# Mutating a minibinder against an AraC-type domain protein

The target was a Corynebacterium protein containing an AraC-type arabinose-binding/dimerisation domain, and the sequence used may cover just one domain. Its binding site was a surface of strands and loops with a mix of charged, polar and hydrophobic side chains.

Target sequence: MSSLDEGIFTLETGLPLSTGVGDLEKNNPAPAGGYSPKRIYDSDKLGVTHVAFDAGIELPEHSAPVPIVVQIAQGAVEFHAGGVVHRLSSGSVLHLGAGVPHSVHSVEPSHVIVTFLK

Starting minibinder, 66 residues: MKLNPEKYTTKELQEFFMKNKDKLSKEEIKEIYRELKKRSPESARQFSDLVRMTFPPIAKELEKEQ

The binder's first helix reached target residues G33, P60 and H62, while its third lay along the target strand from Y35 to R39. A script chose the mutations, always in the binder, and each mutant was built from and compared with the best design so far. Every structure and outcome here was a computer prediction, with nothing measured at the bench.

## Q46M/R52K

In the binder's third helix, Q46 hydrogen-bonded to target S36, and R52 lay against target R39. In silico, this mutant was about level with the starting design, which was kept. M46 traded the hydrogen bond for packing against target S36 and P37, while K52 still placed a positive charge beside the target's arginine.

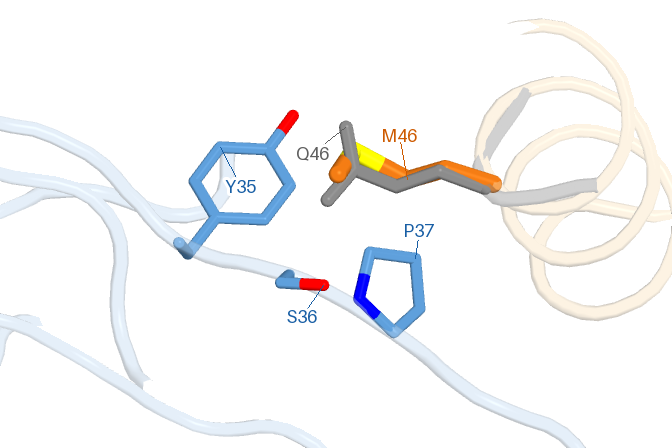
Q46M near target Y35, S36 and P37, with the old side chain gray, the new one orange and target residues blue. Dashes in these pictures mark polar contacts in a single prediction; only those that persist from model to model count as bonds in the text.

## T54M/F55Y/A59Y

Binder T54 touched target H62, F55 rested on target A64, P65 and F116, and A59 had no regular partner. The mutant underperformed in silico. M54 reached target L59 and H62, but neither tyrosine made a lasting contact. Losing the phenylalanine's hydrophobic packing may have mattered, though the mutations were not tested separately.

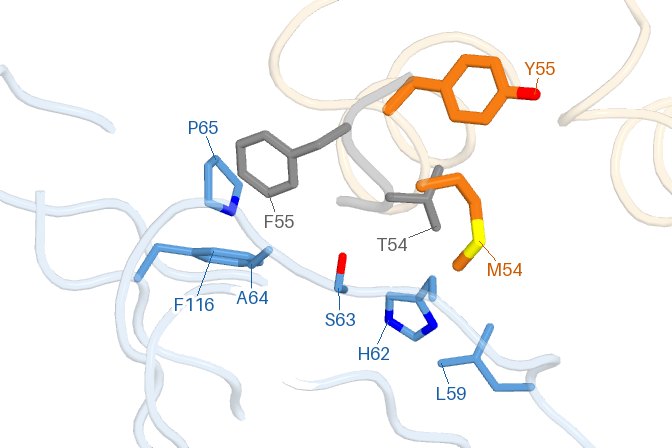
T54M/F55Y with target L59, H62, A64, P65 and F116.

## Q46H/E65P

Binder Q46 bonded to target S36, whereas E65, near the chain's end, had no steady contact. Together, these mutations underperformed the starting design in silico. H46 only grazed target N28, S36 and P37, and the new proline stayed out of the interface. The missing hydrogen bond is an incomplete explanation, since Q46M/R52K had lost it without evident cost.

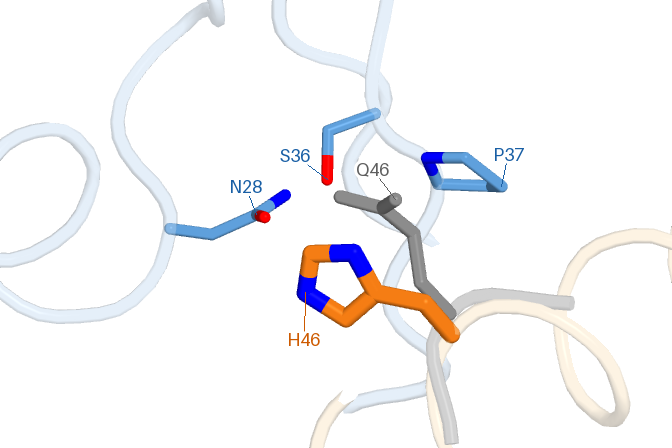
Q46H beside target N28, S36 and P37.

## R52D

Binder R52 sat against target R39, one arginine beside another. With aspartate there, the mutant outperformed the starting design by a wide margin in silico and became the best design so far.

D52 formed a salt bridge with target R39, which also gained a salt bridge from binder D49 and a hydrogen bond from binder S48. Turning repulsion into attraction probably drove the gain. That would also fit the level result with lysine, which had preserved the positive charge.

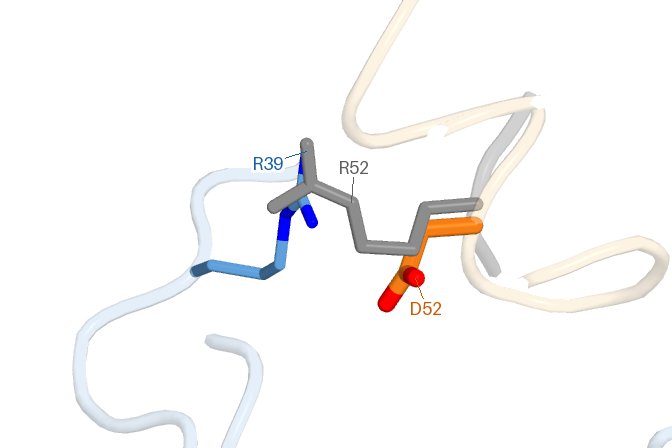
R52D and target R39.

## K11N/Q14L

In the binder's first helix, K11 hydrogen-bonded to the backbone of target G33, and Q14 brushed target Y35. The pair outperformed the best design so far in silico and was carried forward. N11 bonded to the backbone of target A32, while binder L14 and L50 settled against target Y35. Either the new loop contact or better covering of the aromatic ring could have helped.

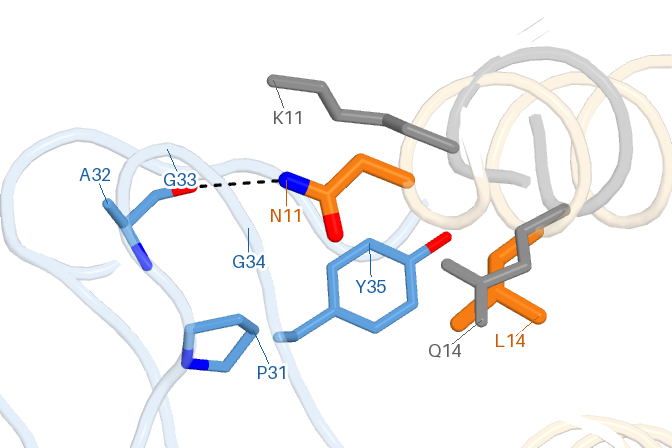
K11N/Q14L along target residues P31 to Y35.

## L14Q/E15D/Q46R

Binder L14 leaned on target Y35, E15 lay near the similarly charged target E58, and Q46 bonded to target S36. In silico, the mutant outperformed the best design so far and replaced it, returning position 14 to glutamine.

Q14 now hydrogen-bonded to the backbone of target Y35, and D15 bonded to that tyrosine too. R46 kept the bond to target S36 while stretching across P31 and P37. The shorter acid may have eased repulsion, and the long arginine may have added useful packing, but the credit could not be divided.

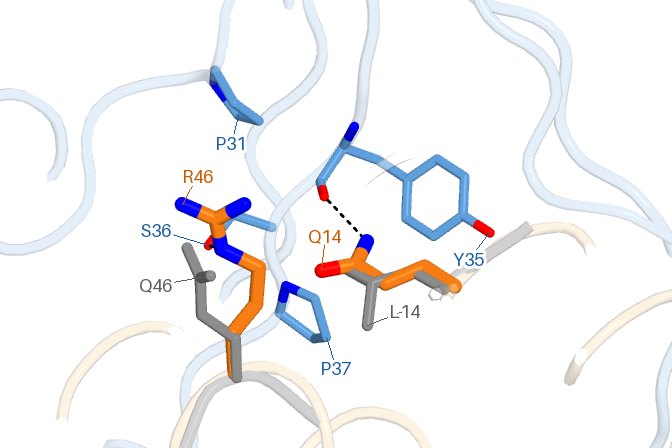
Q46R and L14Q among target P31, Y35, S36 and P37.

## R46E/A59Y

Binder R46 spanned target P31, S36 and P37, while A59 in the fourth helix had no stable partner. This mutant underperformed heavily in silico. E46 held on to target S36 but reached neither proline, and Y59 found nothing to hold. The reduced reach at position 46 was a plausible cause, though an indirect effect of the tyrosine remained possible.

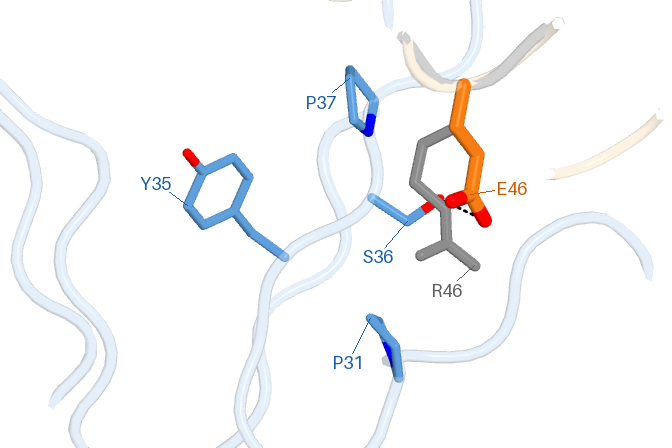
R46E with target P31, Y35, S36 and P37.

## N11K/R46K/P56G

Binder N11 bonded to the backbone of target A32 and G33, R46 covered target P31, S36 and P37, and P56 touched target P65. The combination greatly underperformed in silico. K11 lay against target G34 and I57 without the backbone bonds, K46 touched only target S36, and G56 lost contact. Any of these losses could have contributed, and glycine may also have loosened the fourth helix.

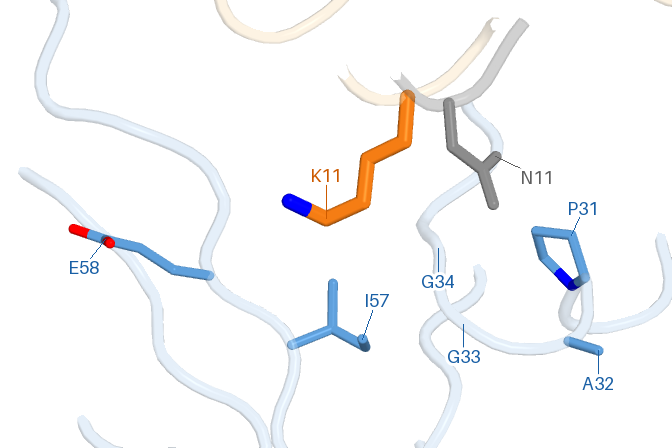
N11K near target A32, G33, G34 and I57.

## D15E/R46K

Binder D15 hydrogen-bonded to target Y35, and R46 to target S36. Both mutations preserved charge, and the mutant underperformed in silico. E15 only skimmed target Y35, E58 and P60, while K46 touched target S36 without bonding to it. Side-chain length and shape therefore seemed to matter at one or both positions.

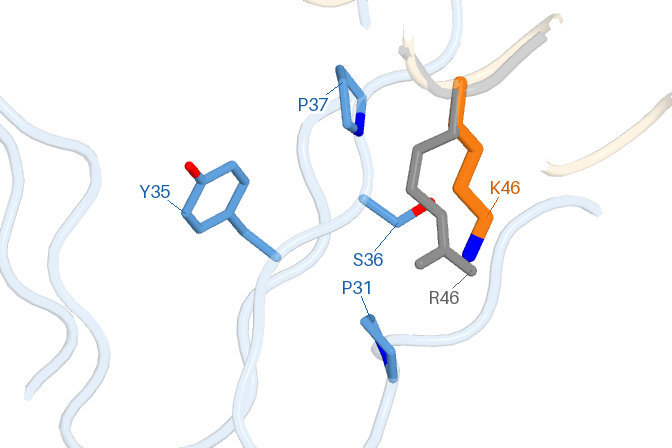
R46K beside target P31, Y35, S36 and P37.

## R45E/D49N/E63T

Binder R45 bonded to the backbone of target P37 and touched K38. Binder D49 and E63 each formed a salt bridge with target R39, and D49 also bonded to its backbone. In silico, the mutant underperformed the best design so far.

E45 made only glancing contact with target K38, N49 moved its backbone bond to target P37, and T63 disengaged. A thinner polar network along this strand was the likely cost, with no single mutation clearly responsible.

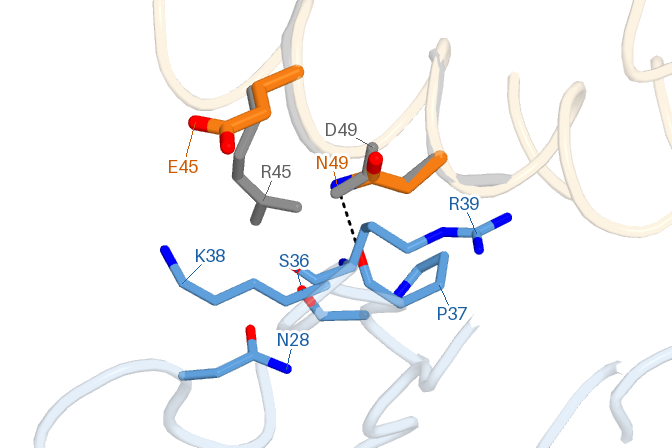
D49N and R45E facing target S36, P37, K38 and R39.

## D15E/R46M

Binder D15 bonded to target Y35, while R46 lay across target P31, S36 and P37. Replacing them gave a mutant that underperformed in silico. E15 sat near the negative charge of target E58, and M46 retained only target P37. Both renewed repulsion and methionine's inability to match arginine's hydrogen bonding may have played a part.

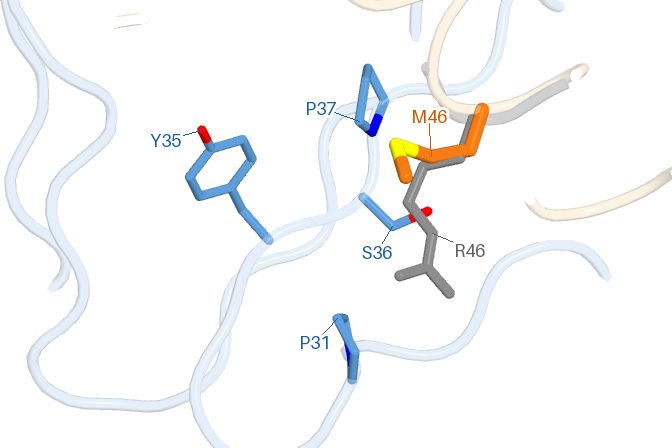
R46M near target P31, Y35, S36 and P37.

## D49Q

Binder D49 nestled against target P37, K38 and R39, engaging both the backbone and the charge of R39. Glutamine here underperformed in silico. It kept the backbone bond but lost the salt bridge and some packing, and binder R46 and S48 lost their hydrogen bonds to the target. The longer, neutral side chain apparently fitted less well and unsettled its neighbours.

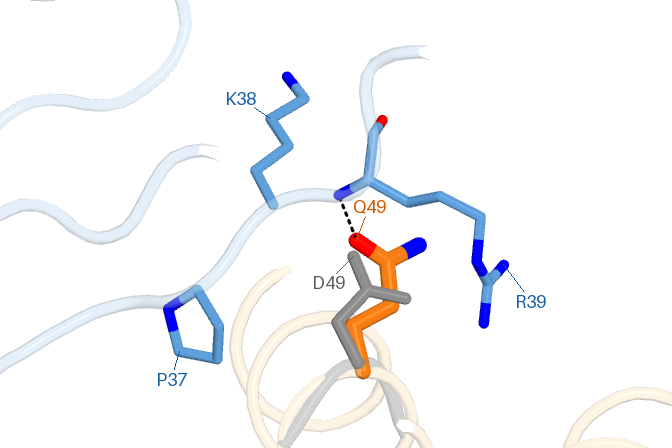
D49Q with target P37, K38 and R39.

## D15T/M18R

In the binder's first helix, D15 bonded to target Y35, and M18 rested on target L59, P60 and H62. The mutant underperformed by a large margin in silico.

T15 made a backbone hydrogen bond with target Y35, and R18 added bonds to target H62 and the backbone of P60. However, binder N11, K21 and R45 lost bonds to the target backbone. A bulky, charged residue on this largely nonpolar patch may have disturbed the wider fit, though T15 could share the blame.

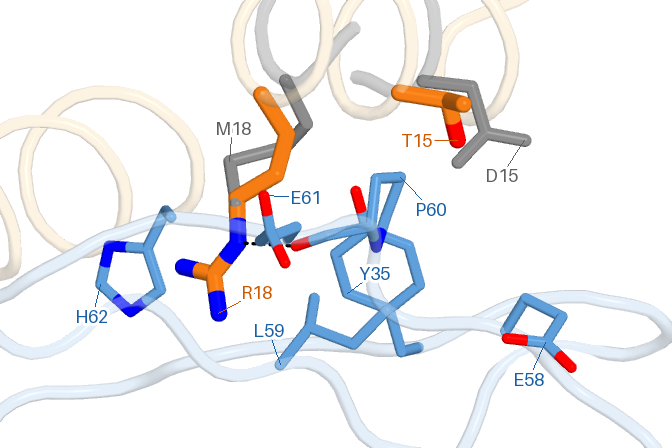
M18R and D15T among target Y35, L59, P60 and H62.

## M18W

Binder M18 lay on the patch formed by target L59, P60 and H62. In silico, tryptophan strongly underperformed methionine. W18 kept those partners and hydrogen-bonded to target Y35, but binder D15 lost its own bond to that tyrosine, and binder K21 lost its bond to the backbone of target E61. As with arginine, extra bulk probably displaced useful contacts nearby.

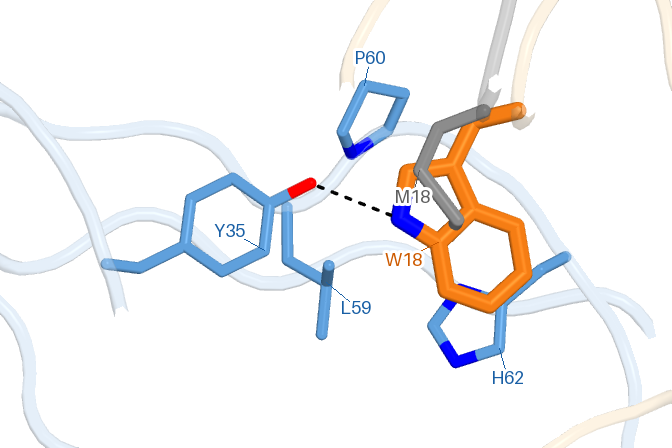
M18W beside target Y35, L59, P60 and H62.

## D49E

Binder D49 contacted target P37, K38 and R39, including the backbone of R39. Lengthening this acid by one carbon made the mutant underperform sharply in silico. E49 preserved the salt bridge but lost the backbone bond, and binder R46 and S48 again lost their hydrogen bonds. The position appeared to need aspartate's short reach, which charge alone could not replace.

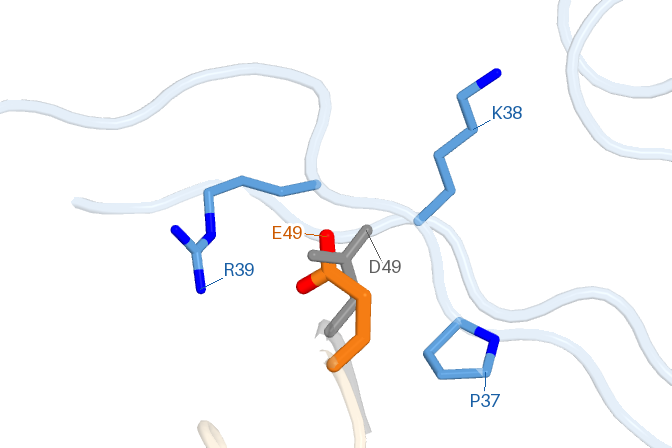
D49E facing target P37, K38 and R39.

## D49Q/M53Y

Binder D49 lay along target P37 to R39, and M53 sat among the target's hydrophobic P37, V51 and F116. This pair substantially underperformed in silico. Q49 lost the salt bridge, while Y53 added contacts with target T49 and H62, and binder R45 lost its hold on the strand. The drop was larger than for D49Q alone, suggesting that tyrosine's bulk or polarity carried its own cost.

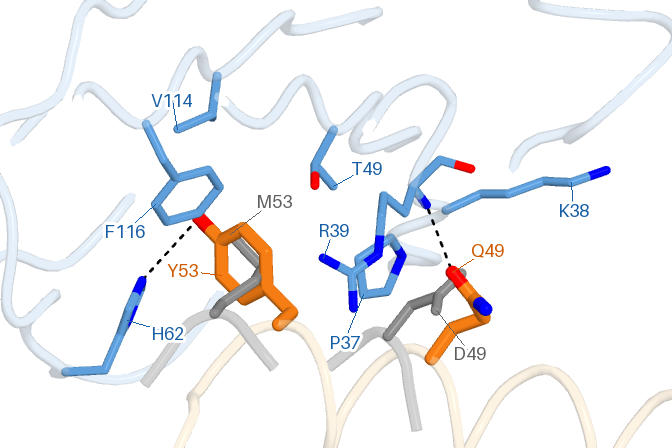
M53Y and D49Q with target P37, K38, R39, T49, H62 and F116.

## D49W/T54Y

Binder D49 was paired with target R39, and T54 hydrogen-bonded to the backbone of target S63. The mutant underperformed severely in silico, and the binder shifted on the target. W49 touched target P37 and K38 but not R39, while Y54 made only faint contacts. The large rings probably could not be accommodated in the earlier arrangement.

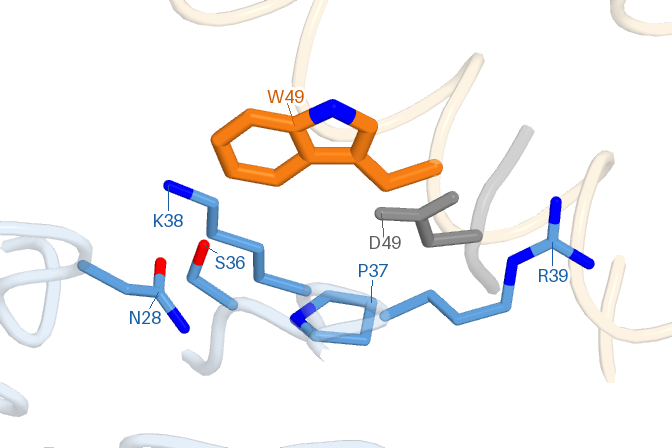
D49W near target N28, S36, P37, K38 and R39.

## N11M/K21F/R45K

Each of these binder residues bonded to the target backbone: N11 at A32 and G33, K21 at E61, and R45 at P37. In silico, the mutant greatly underperformed the best design so far. M11 rested on target G34 and Y35, F21 touched target H62, and K45 sat near the positive target R39. None kept its backbone bonding, and nonpolar contact seemed a poor substitute.

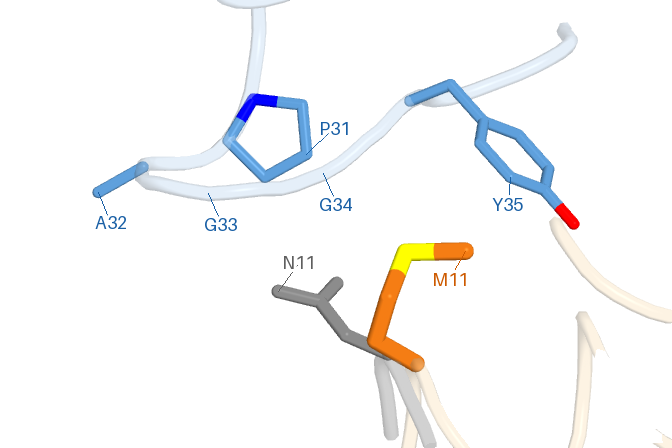
N11M along target residues P31 to Y35.

## E63R

In the binder's fourth helix, E63 formed a salt bridge with target R39. Reversing its charge left performance about unchanged in silico, and the mutation was not kept. R63 put a positive charge near target R39, which also lost its salt bridge to binder D49 and its hydrogen bond to binder S48. The contacts did not explain this tolerance, but it suggested that not every interaction with that arginine was essential.

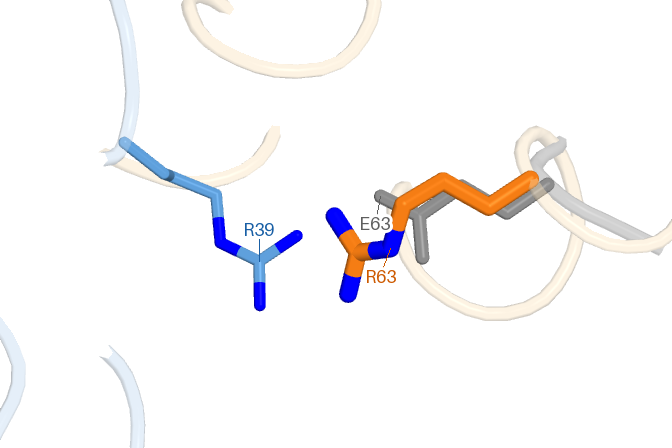
E63R and target R39.

## K11N/E15D/Q46R/R52D

The best design overall came from the L14Q/E15D/Q46R mutant. With position 14 restored, it differed from the start by K11N/E15D/Q46R/R52D. It far outperformed the starting design in silico, and its interface was predicted with confidence.

Final sequence: MKLNPEKYTTNELQDFFMKNKDKLSKEEIKEIYRELKKRSPESARRFSDLVDMTFPPIAKELEKEQ

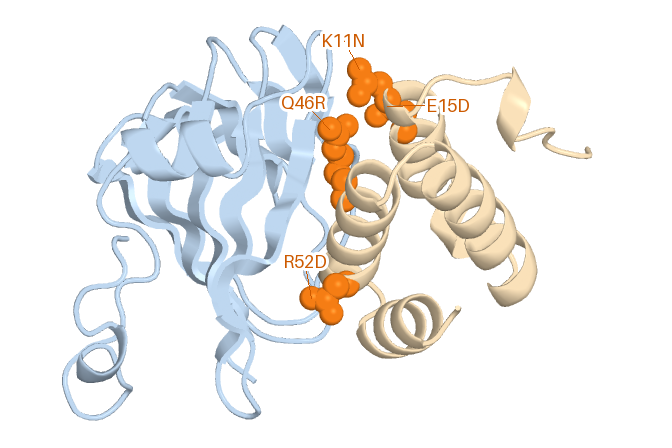
The final complex, with the target pale blue, the binder pale orange and side chains that differ from the start as orange spheres.

## What this target wants from a binder

The predictions most clearly favored aspartates at binder positions 49 and 52, facing target R39. Charge seemed decisive at 52, while at 49 a short side chain able to bond to the strand's backbone also appeared important. With less direct evidence, they favored arginine at 46, spanning target P31, S36 and P37, and a flexible, hydrophobic methionine at 53.

On the first helix, the predictions preferred methionine at 18 against target L59, P60 and H62. Small polar residues, binder N11 and D15, suited the target's A32 to Y35 stretch, although they were tested only in combinations. Binder Q14, K21, R45 and T54 supplied further hydrogen bonds to the target backbone.

The predictions argued against a positive charge at 52, longer side chains at 49, and bulky replacements at 18 or probably 53. Across this site, they tended to favor side chains that fitted alongside the existing hydrogen bonds over ones that gained contacts at a neighbour's expense.